Side-chain replacements in a nanobody modelled against an EthD domain-containing protein

Target, a bacterial EthD domain-containing protein: MVKAIYLIRRKSDLSTEDFHRYWRDVHGAIAARIPGLRRYVQCHAVTANGDQSEYDGAAEAWFDDMEAVRRAVASPEYAAARADEARFIDLDRTTLIFTEEVPILA

Starting nanobody, numbered sequentially along the chain: QVQLVESGGGLVRPGGSLRLSCAASGSIAAFSVMGWYRQAPGKQRELVARINSGGGTKYADSVKGRFTISRDNAKNAVYLQMNSLKPEDTAVYYCNAALSSNLALDYWGQGTQVTVSS

Co-folded model of the target and the binder:
């Protein structure tokens, strides 16, 4: 099982509220169509100060393995999800890693 | 799997122009960042230009004002217009596509030779 963690920041011309609403209510349904996606969770940042320099959230996506990830990347559903990101994400300041979860406390 | 194929390289005189094209087997919309790198013999591969899916660009200082990167979603291709070519631009040029700005899970073409010589 491979988990992608994708840290994102809102576009500078969006309010925090508009970013989180769009991500949850519009983009979420688009991203959920990606083939091979076993689980998808949006982690919306909880911040006291609203600092633009901090991450606004992280997407967590689970696939069977890296082969499944590569098949997803080749799909039209993945292309649609990535094209939609231009609507709300600062595309120059994203961080993506692929991980293997090791449960410490179940 | 996604493959990238470069074209448009060749031999050109100093001061000439070339236009490189990068075609993808899948949709380029899948990639947050696409770009061109080059490698001259005995040197490290270096960034030439990159473009994000929103159209934002970045150039190496050595090519600013001479090279222009563009992304055409309708033609599913990325281009590099190279003007005022110099002998030091001689290299193999590679197309690259990545899922994120930190270049996680990227794809490379096989490269196209550009030679600037009298």
């Amino acid at each position: 099982m491979v988990k992608a963690i994708y840290l994102i920041r809102r576009k500078s011309d969006l309010s925090t509220e508009d970013f989180h609403r769009y991500w949850r209510d519009v983009h979420g349904a688009i991203a959920a169509r990606i083939p091979g996606l076993r689980r998808y969770v949006q982690c919306h940042a909880v911040t006291a100060n609203g600092d633009q320099s901090e991450y606004d959230g992280a997407a967590e996506a689970w696939f069977d393995d890296m082969e499944a990830v590569r098949r997803a990347v080749a799909s039209p559903e993945y292309a649609a999800a990535r094209a939609d990101e231009a609507r709300f994400i600062d595309l120059d300041r994203t961080t993506l890693i692929f991980t293997e979860e090791v449960p410490i406390l179940a | 799997q996604v493959q990238l194929v470069e074209s448009g390289g060749g031999l050109v005189r100093p001061g000439g122009s070339l236009r490189l094209s990068c075609a993808a087997s899948g949709s380029i919309a899948a990639f947050s960042v696409m770009g061109w790198y080059r490698q001259a013999p005995g040197k490290q591969r270096e960034l030439v230009a990159r473009i994000n899916s929103g159209g934002g660009t970045k150039y190496a200082d050595s090519v600013k004002g001479r090279f222009t990167i563009s992304r055409d979603n309708a033609k599913n291709a990325v281009y590099l217009q190279m003007n005022s070519l110099k002998p030091e631009d001689t290299a193999v040029y590679y197309c690259n596509a990545a899922l994120s700005s930190n270049l996680a899970l990227d794809y490379w073409g096989q490269g196209t030779q550009v030679t600037v010589s009298s």

All structures and outcomes described here were computed, and none rests on a binding measurement.

The first step was L105P, in CDR3, where Leu105 lay against Met66 and Phe98 of the target. Predicted association was strongly disfavored relative to the parent, the best design so far, which was retained. The variant could not be placed reliably. Proline probably lacked the reach of leucine, and may also have strained the loop.

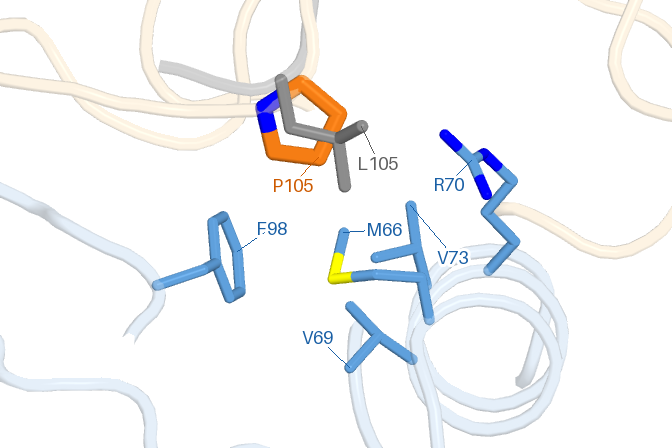
L105P on the parent's pose near target Met66 and Phe98, with the old side chain gray, the new one orange and target residues blue. The close-ups each come from a single predicted structure, whose polar contacts are dashed; only those that persist from model to model count as bonds in the text.

The next step was A29R+S100E. Ala29 in CDR1 touched target Ala79, and Ser100 in CDR3 touched target Leu96. The pair appeared highly detrimental to predicted binding and was dropped. No dependable complex emerged. Both replacements put long, charged side chains at nonpolar contacts, but their effects could not be separated.

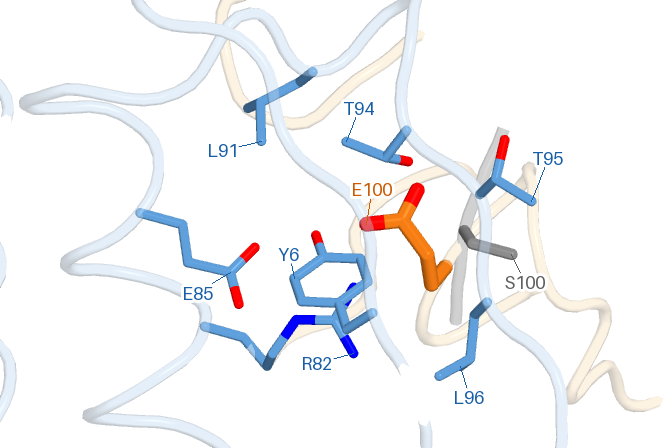
S100E on the parent's pose near target Arg82, Thr94 and Leu96.

N102H altered a CDR3 asparagine that rested on target Thr95 and hydrogen-bonded to the backbone of target Leu96. Against the parent, the variant lost heavily on predicted affinity and was discarded. Its binding mode was uncertain. An imidazole ring may have been unable to reproduce the fit of the small amide against this strand.

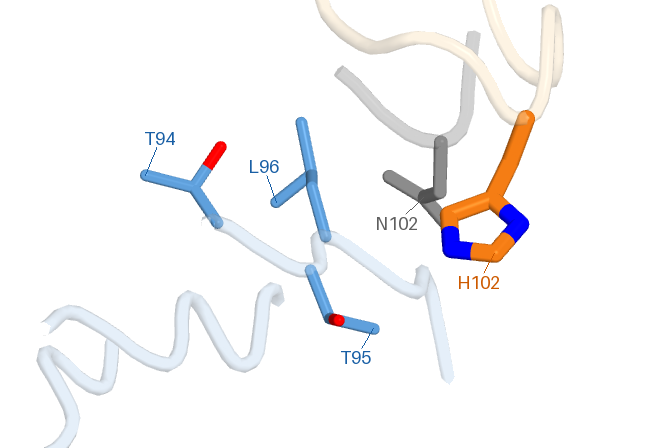
N102H beside target Thr94, Thr95 and Leu96.

A30E replaced a CDR1 alanine that lay against target Tyr78. Modelled association was greatly disfavored, and the parent stood. No convincing arrangement was found, plausibly because a site suited to a methyl group could not accommodate a larger side chain and its charge.

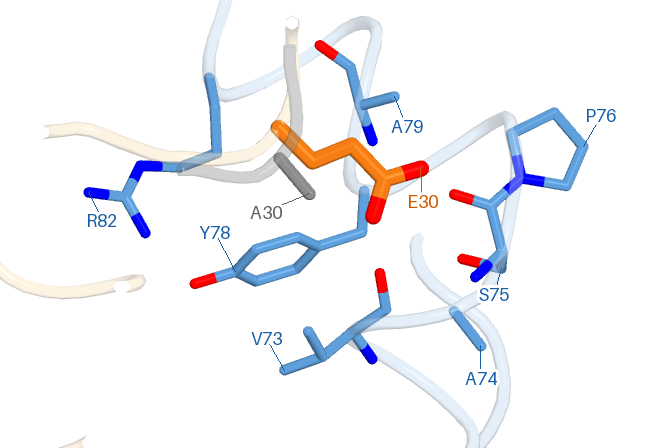
A30E on the parent's pose near target Val73, Tyr78 and Arg82.

G54W+L99W placed tryptophan in both CDR2 and CDR3. Gly54 only grazed target Leu91, whereas Leu99 nestled against target Val73, Tyr78 and Leu96 and hydrogen-bonded through its backbone to target Arg82. The combination appeared very harmful to computed binding and was not kept. The complex was poorly defined, and either indole could have crowded the interface.

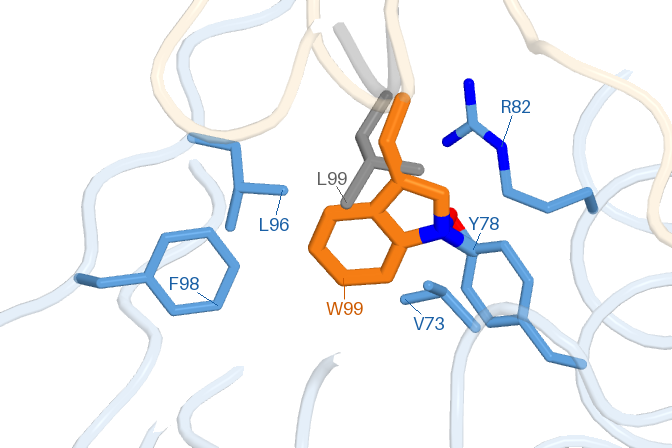
L99W among target Val73, Tyr78, Arg82 and Leu96.

G54Y+L99I revisited the same glycine beside target Leu91 and the same leucine in its hydrophobic site. This variant fell far behind the parent in predicted affinity and was set aside, again without a reliable placement. Isoleucine preserved the size of leucine but branched nearer the backbone, while tyrosine added considerable bulk. Either could have been responsible.

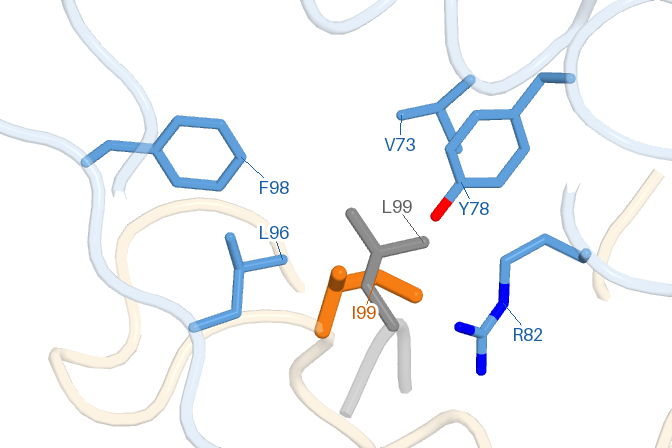
L99I among target Val73, Tyr78, Leu96 and Phe98.

N52P changed a CDR2 asparagine that touched target Leu91 and hydrogen-bonded to target Asp92. Predicted association was on par with the parent, which remained in place. Pro52 leaned on Asp92 without a hydrogen bond, binder Ser101 stopped packing against that aspartate, and framework Val2 gained contact with target Val73. The asparagine's hydrogen bond therefore seemed dispensable, or was offset by the new packing.

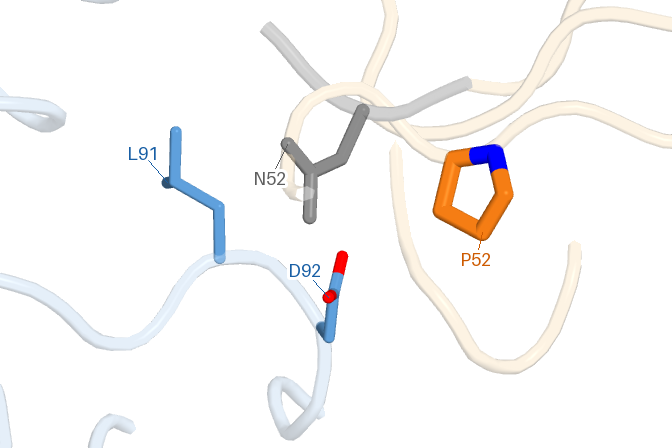
N52P beside target Leu91 and Asp92.

G56S added a side chain to a CDR2 position with no persistent target contact. It appeared beneficial to predicted binding, and the variant became the parent. Ser56 merely brushed target Asp92. Binder Val2 gained contact with target Val73, while binder Asn52 and Ser101 lost packing against target Leu91 and Asp92, respectively. These contacts did not explain the gain, although serine may have steadied the loop.

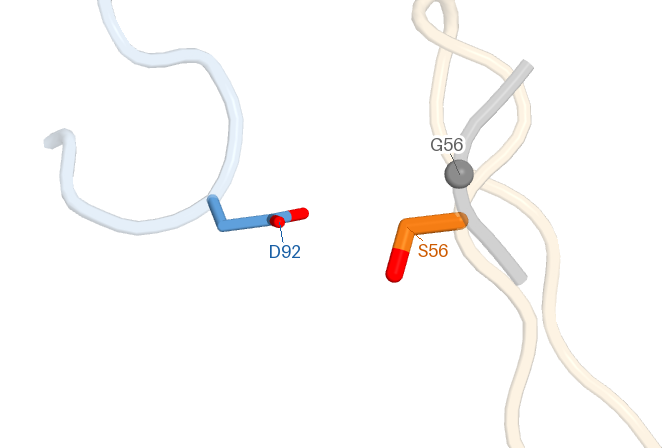
G56S near target Asp92.

L105M exchanged the leucine against target Met66 and Phe98 for another hydrophobic residue. The variant lost by a wide margin on predicted affinity and was rejected. No trustworthy complex was obtained. Together with the proline result, this suggested that the branched shape of leucine mattered beyond hydrophobicity alone.

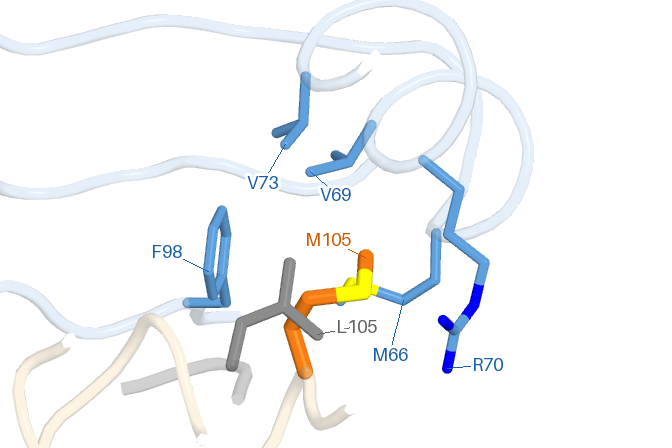
L105M near target Met66, Val69 and Phe98.

L99G removed the side chain that bridged target Val73, Tyr78 and Leu96. Computed association was strongly disfavored, leaving the parent unchanged. The variant had no settled binding mode. Glycine could in principle still bond to target Arg82 through its backbone, so lost hydrophobic packing, perhaps with added loop flexibility, was the likely cause.

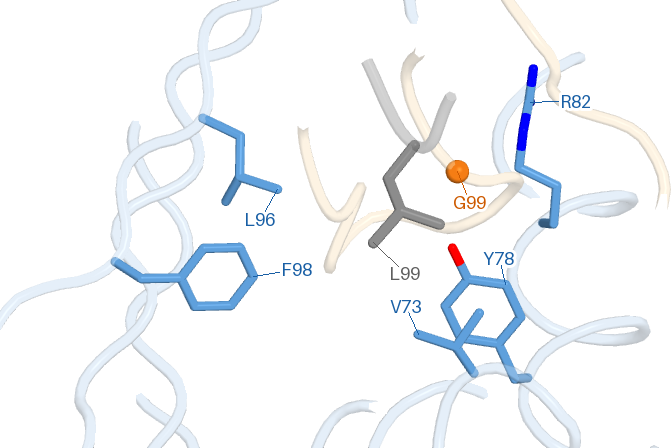
L99G among target Val73, Tyr78, Arg82 and Leu96.

G54S introduced a small polar side chain where glycine skimmed target Leu91. It appeared inconsequential for predicted binding and was not carried forward. Ser54 formed a hydrogen bond to target Asp92, but at an interface margin such a bond may have done little more than replace one to water.

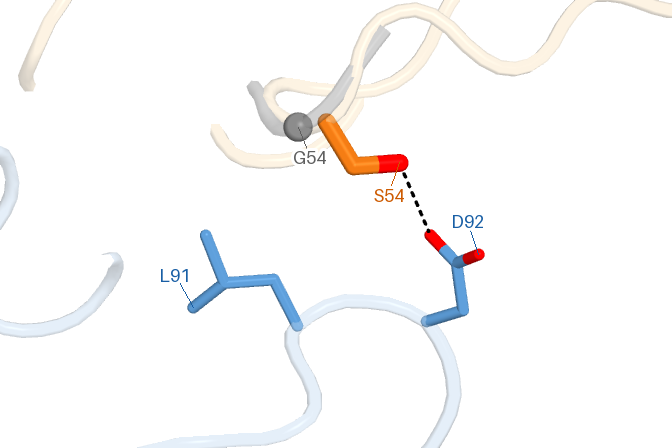
G54S beside target Leu91 and Asp92.

S101K+L105I altered two CDR3 residues. Ser101 hydrogen-bonded to target Thr94 and to the backbone of target Leu91 and Asp92, and Leu105 lay on target Met66 and Phe98. The variant trailed the parent badly in predicted affinity and was dropped. Lys101 kept only the bond to the Asp92 backbone, while Ile105 still reached both hydrophobic partners. Binder Val2 and Phe31 left target Val73, Val2 also left target Ala74, and binder Ala29 met target Ala83. This suggested a shifted binder, though neither replacement could be singled out.

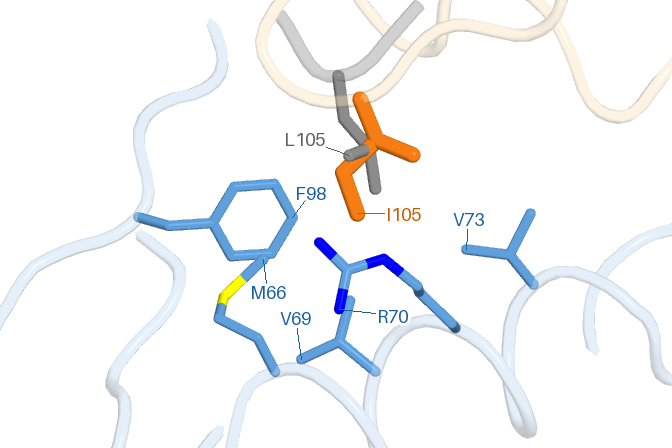
L105I near target Met66, Val73 and Phe98.

N102F put an aromatic ring in place of the asparagine that touched target Thr95 and bonded to the target Leu96 backbone. Predicted association was heavily disfavored, and the parent was kept. No credible complex resulted. As with histidine, the strand seemed to require a compact amide, and phenylalanine offered no side-chain hydrogen bonding at all.

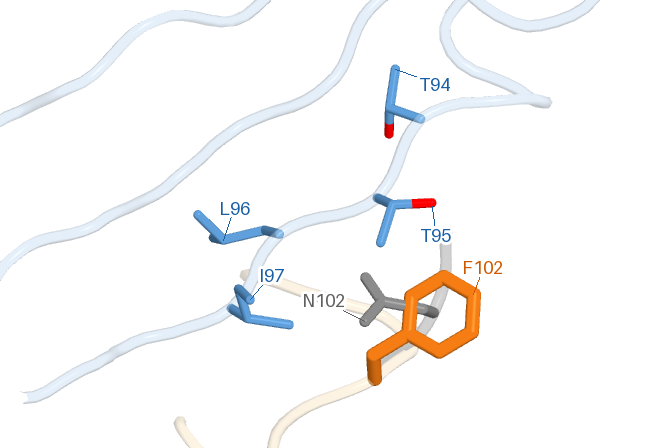
N102F beside target Thr95, Leu96 and Ile97.

S32N replaced a CDR1 serine that hydrogen-bonded to target Arg82. It appeared beneficial to modelled binding and joined G56S in the parent. Asn32 gave up that bond but packed against target Leu91 and hydrogen-bonded to both its backbone and target Thr94. Binder Ser101 also gained packing on Thr94. The longer amide probably reached a target loop that serine could not engage.

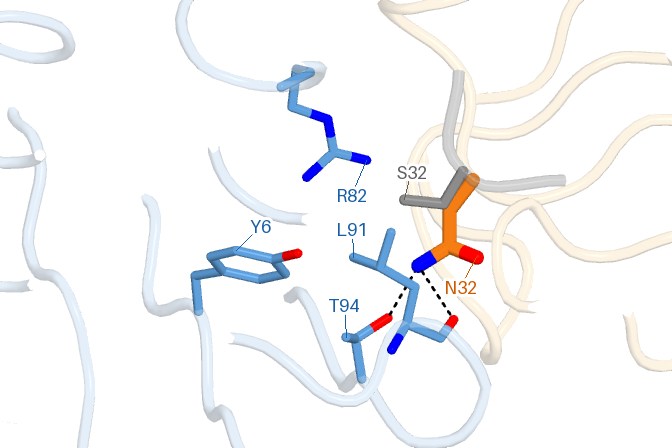
S32N among target Arg82, Leu91 and Thr94.

G54F placed a ring where glycine lightly touched target Leu91 and Asp92. The variant lost heavily on predicted affinity and was not retained. Its position on the target was unresolved. Since serine had been tolerated, bulk was the likely problem, and it may also have contributed to the tryptophan and tyrosine results.

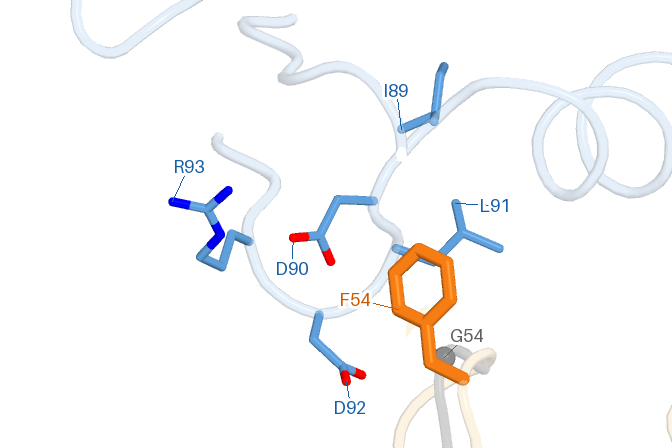
G54F on the parent's pose near target Asp90, Leu91 and Asp92.

S101P replaced the serine that packed on target Thr94 and hydrogen-bonded to target Leu91, Asp92 and Thr94. Predicted association was comparable to that of the parent, which stayed. Pro101 lost those bonds and instead packed against Asp92 and Thr94. Binder Ala30, Asn32 and Asn52 gained packing on target Val73, Arg82 and Leu91, respectively. Asn32 lost its Thr94 bond, and binder Val2 and Phe31 left target Ala74 and Val73. Close packing apparently compensated for the missing hydrogen bonds.

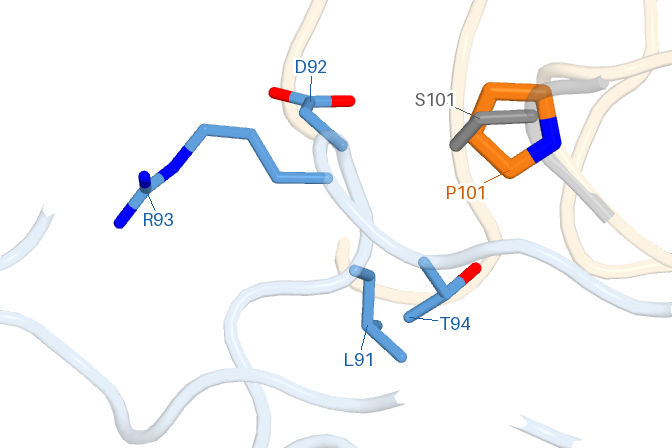
S101P beside target Leu91, Asp92 and Thr94.

S101P+L103G paired the same replacement of the hydrogen-bonding serine with removal of a CDR3 leucine side chain that had no lasting target contact. The pair appeared beneficial to predicted binding and was adopted. Pro101 again packed on target Asp92 and Thr94, and Gly103 made no regular contact. The other shifts largely matched those of S101P alone, except that binder Phe31 was spared and binder Ser100 left target Leu96. Because proline alone had been neutral, the gain pointed to L103G in this background. Glycine may have let the loop accommodate the rigid proline.

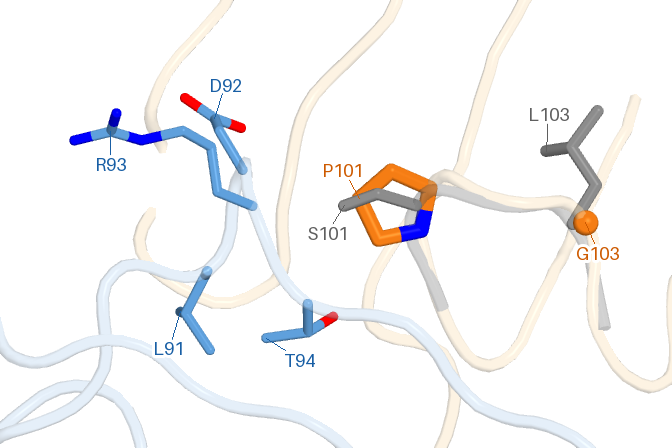
S101P+L103G near target Leu91, Asp92 and Thr94.

The best design carried S32N+G56S+S101P+L103G. It had a confidently modelled interface and far better predicted binding than the starting nanobody.

Its sequence was: QVQLVESGGGLVRPGGSLRLSCAASGSIAAFNVMGWYRQAPGKQRELVARINSGGSTKYADSVKGRFTISRDNAKNAVYLQMNSLKPEDTAVYYCNAALSPNGALDYWGQGTQVTVSS

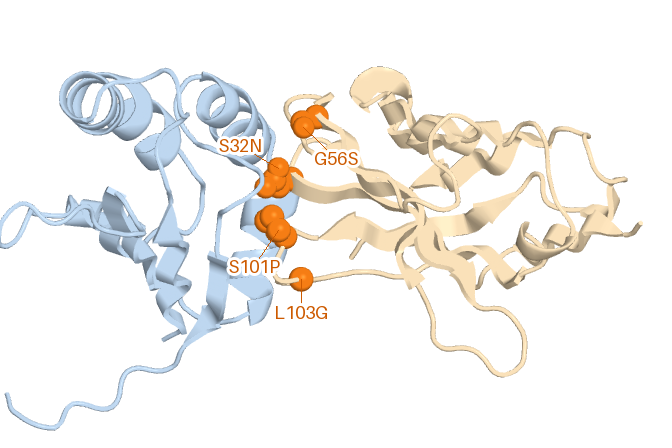
The whole final complex, with the target pale blue, the binder pale orange and the side chains that differ from the start as orange spheres.

Overall, the predictions favored a hydrophobic anchor flanked by compact side chains. Binder Leu99 supplied the anchor against target Val73, Tyr78, Leu96 and Phe98, with its backbone bonded to target Arg82. Small binder residues Ala29 and Ala30 fitted against target Ala79 and Tyr78, and the amide of binder Asn102 suited the target strand at Thr95 and Leu96. Leucine remained the preferred residue at binder position 105, although it was not among the final design's main contacts.

The target loop from Leu91 to Thr94 favored asparagine at binder position 32 and accepted serine or proline at 101 and asparagine or proline at 52. Serine at 56 and, alongside Pro101, glycine at 103 improved predicted binding with little or no direct contact. The predictions argued against glutamate at 30, aromatic rings at 54 or 102, removal of the Leu99 side chain, and proline or methionine at 105. Long, charged residues at 29, 100 and 101 occurred only in disfavored pairs, so their individual costs remained uncertain.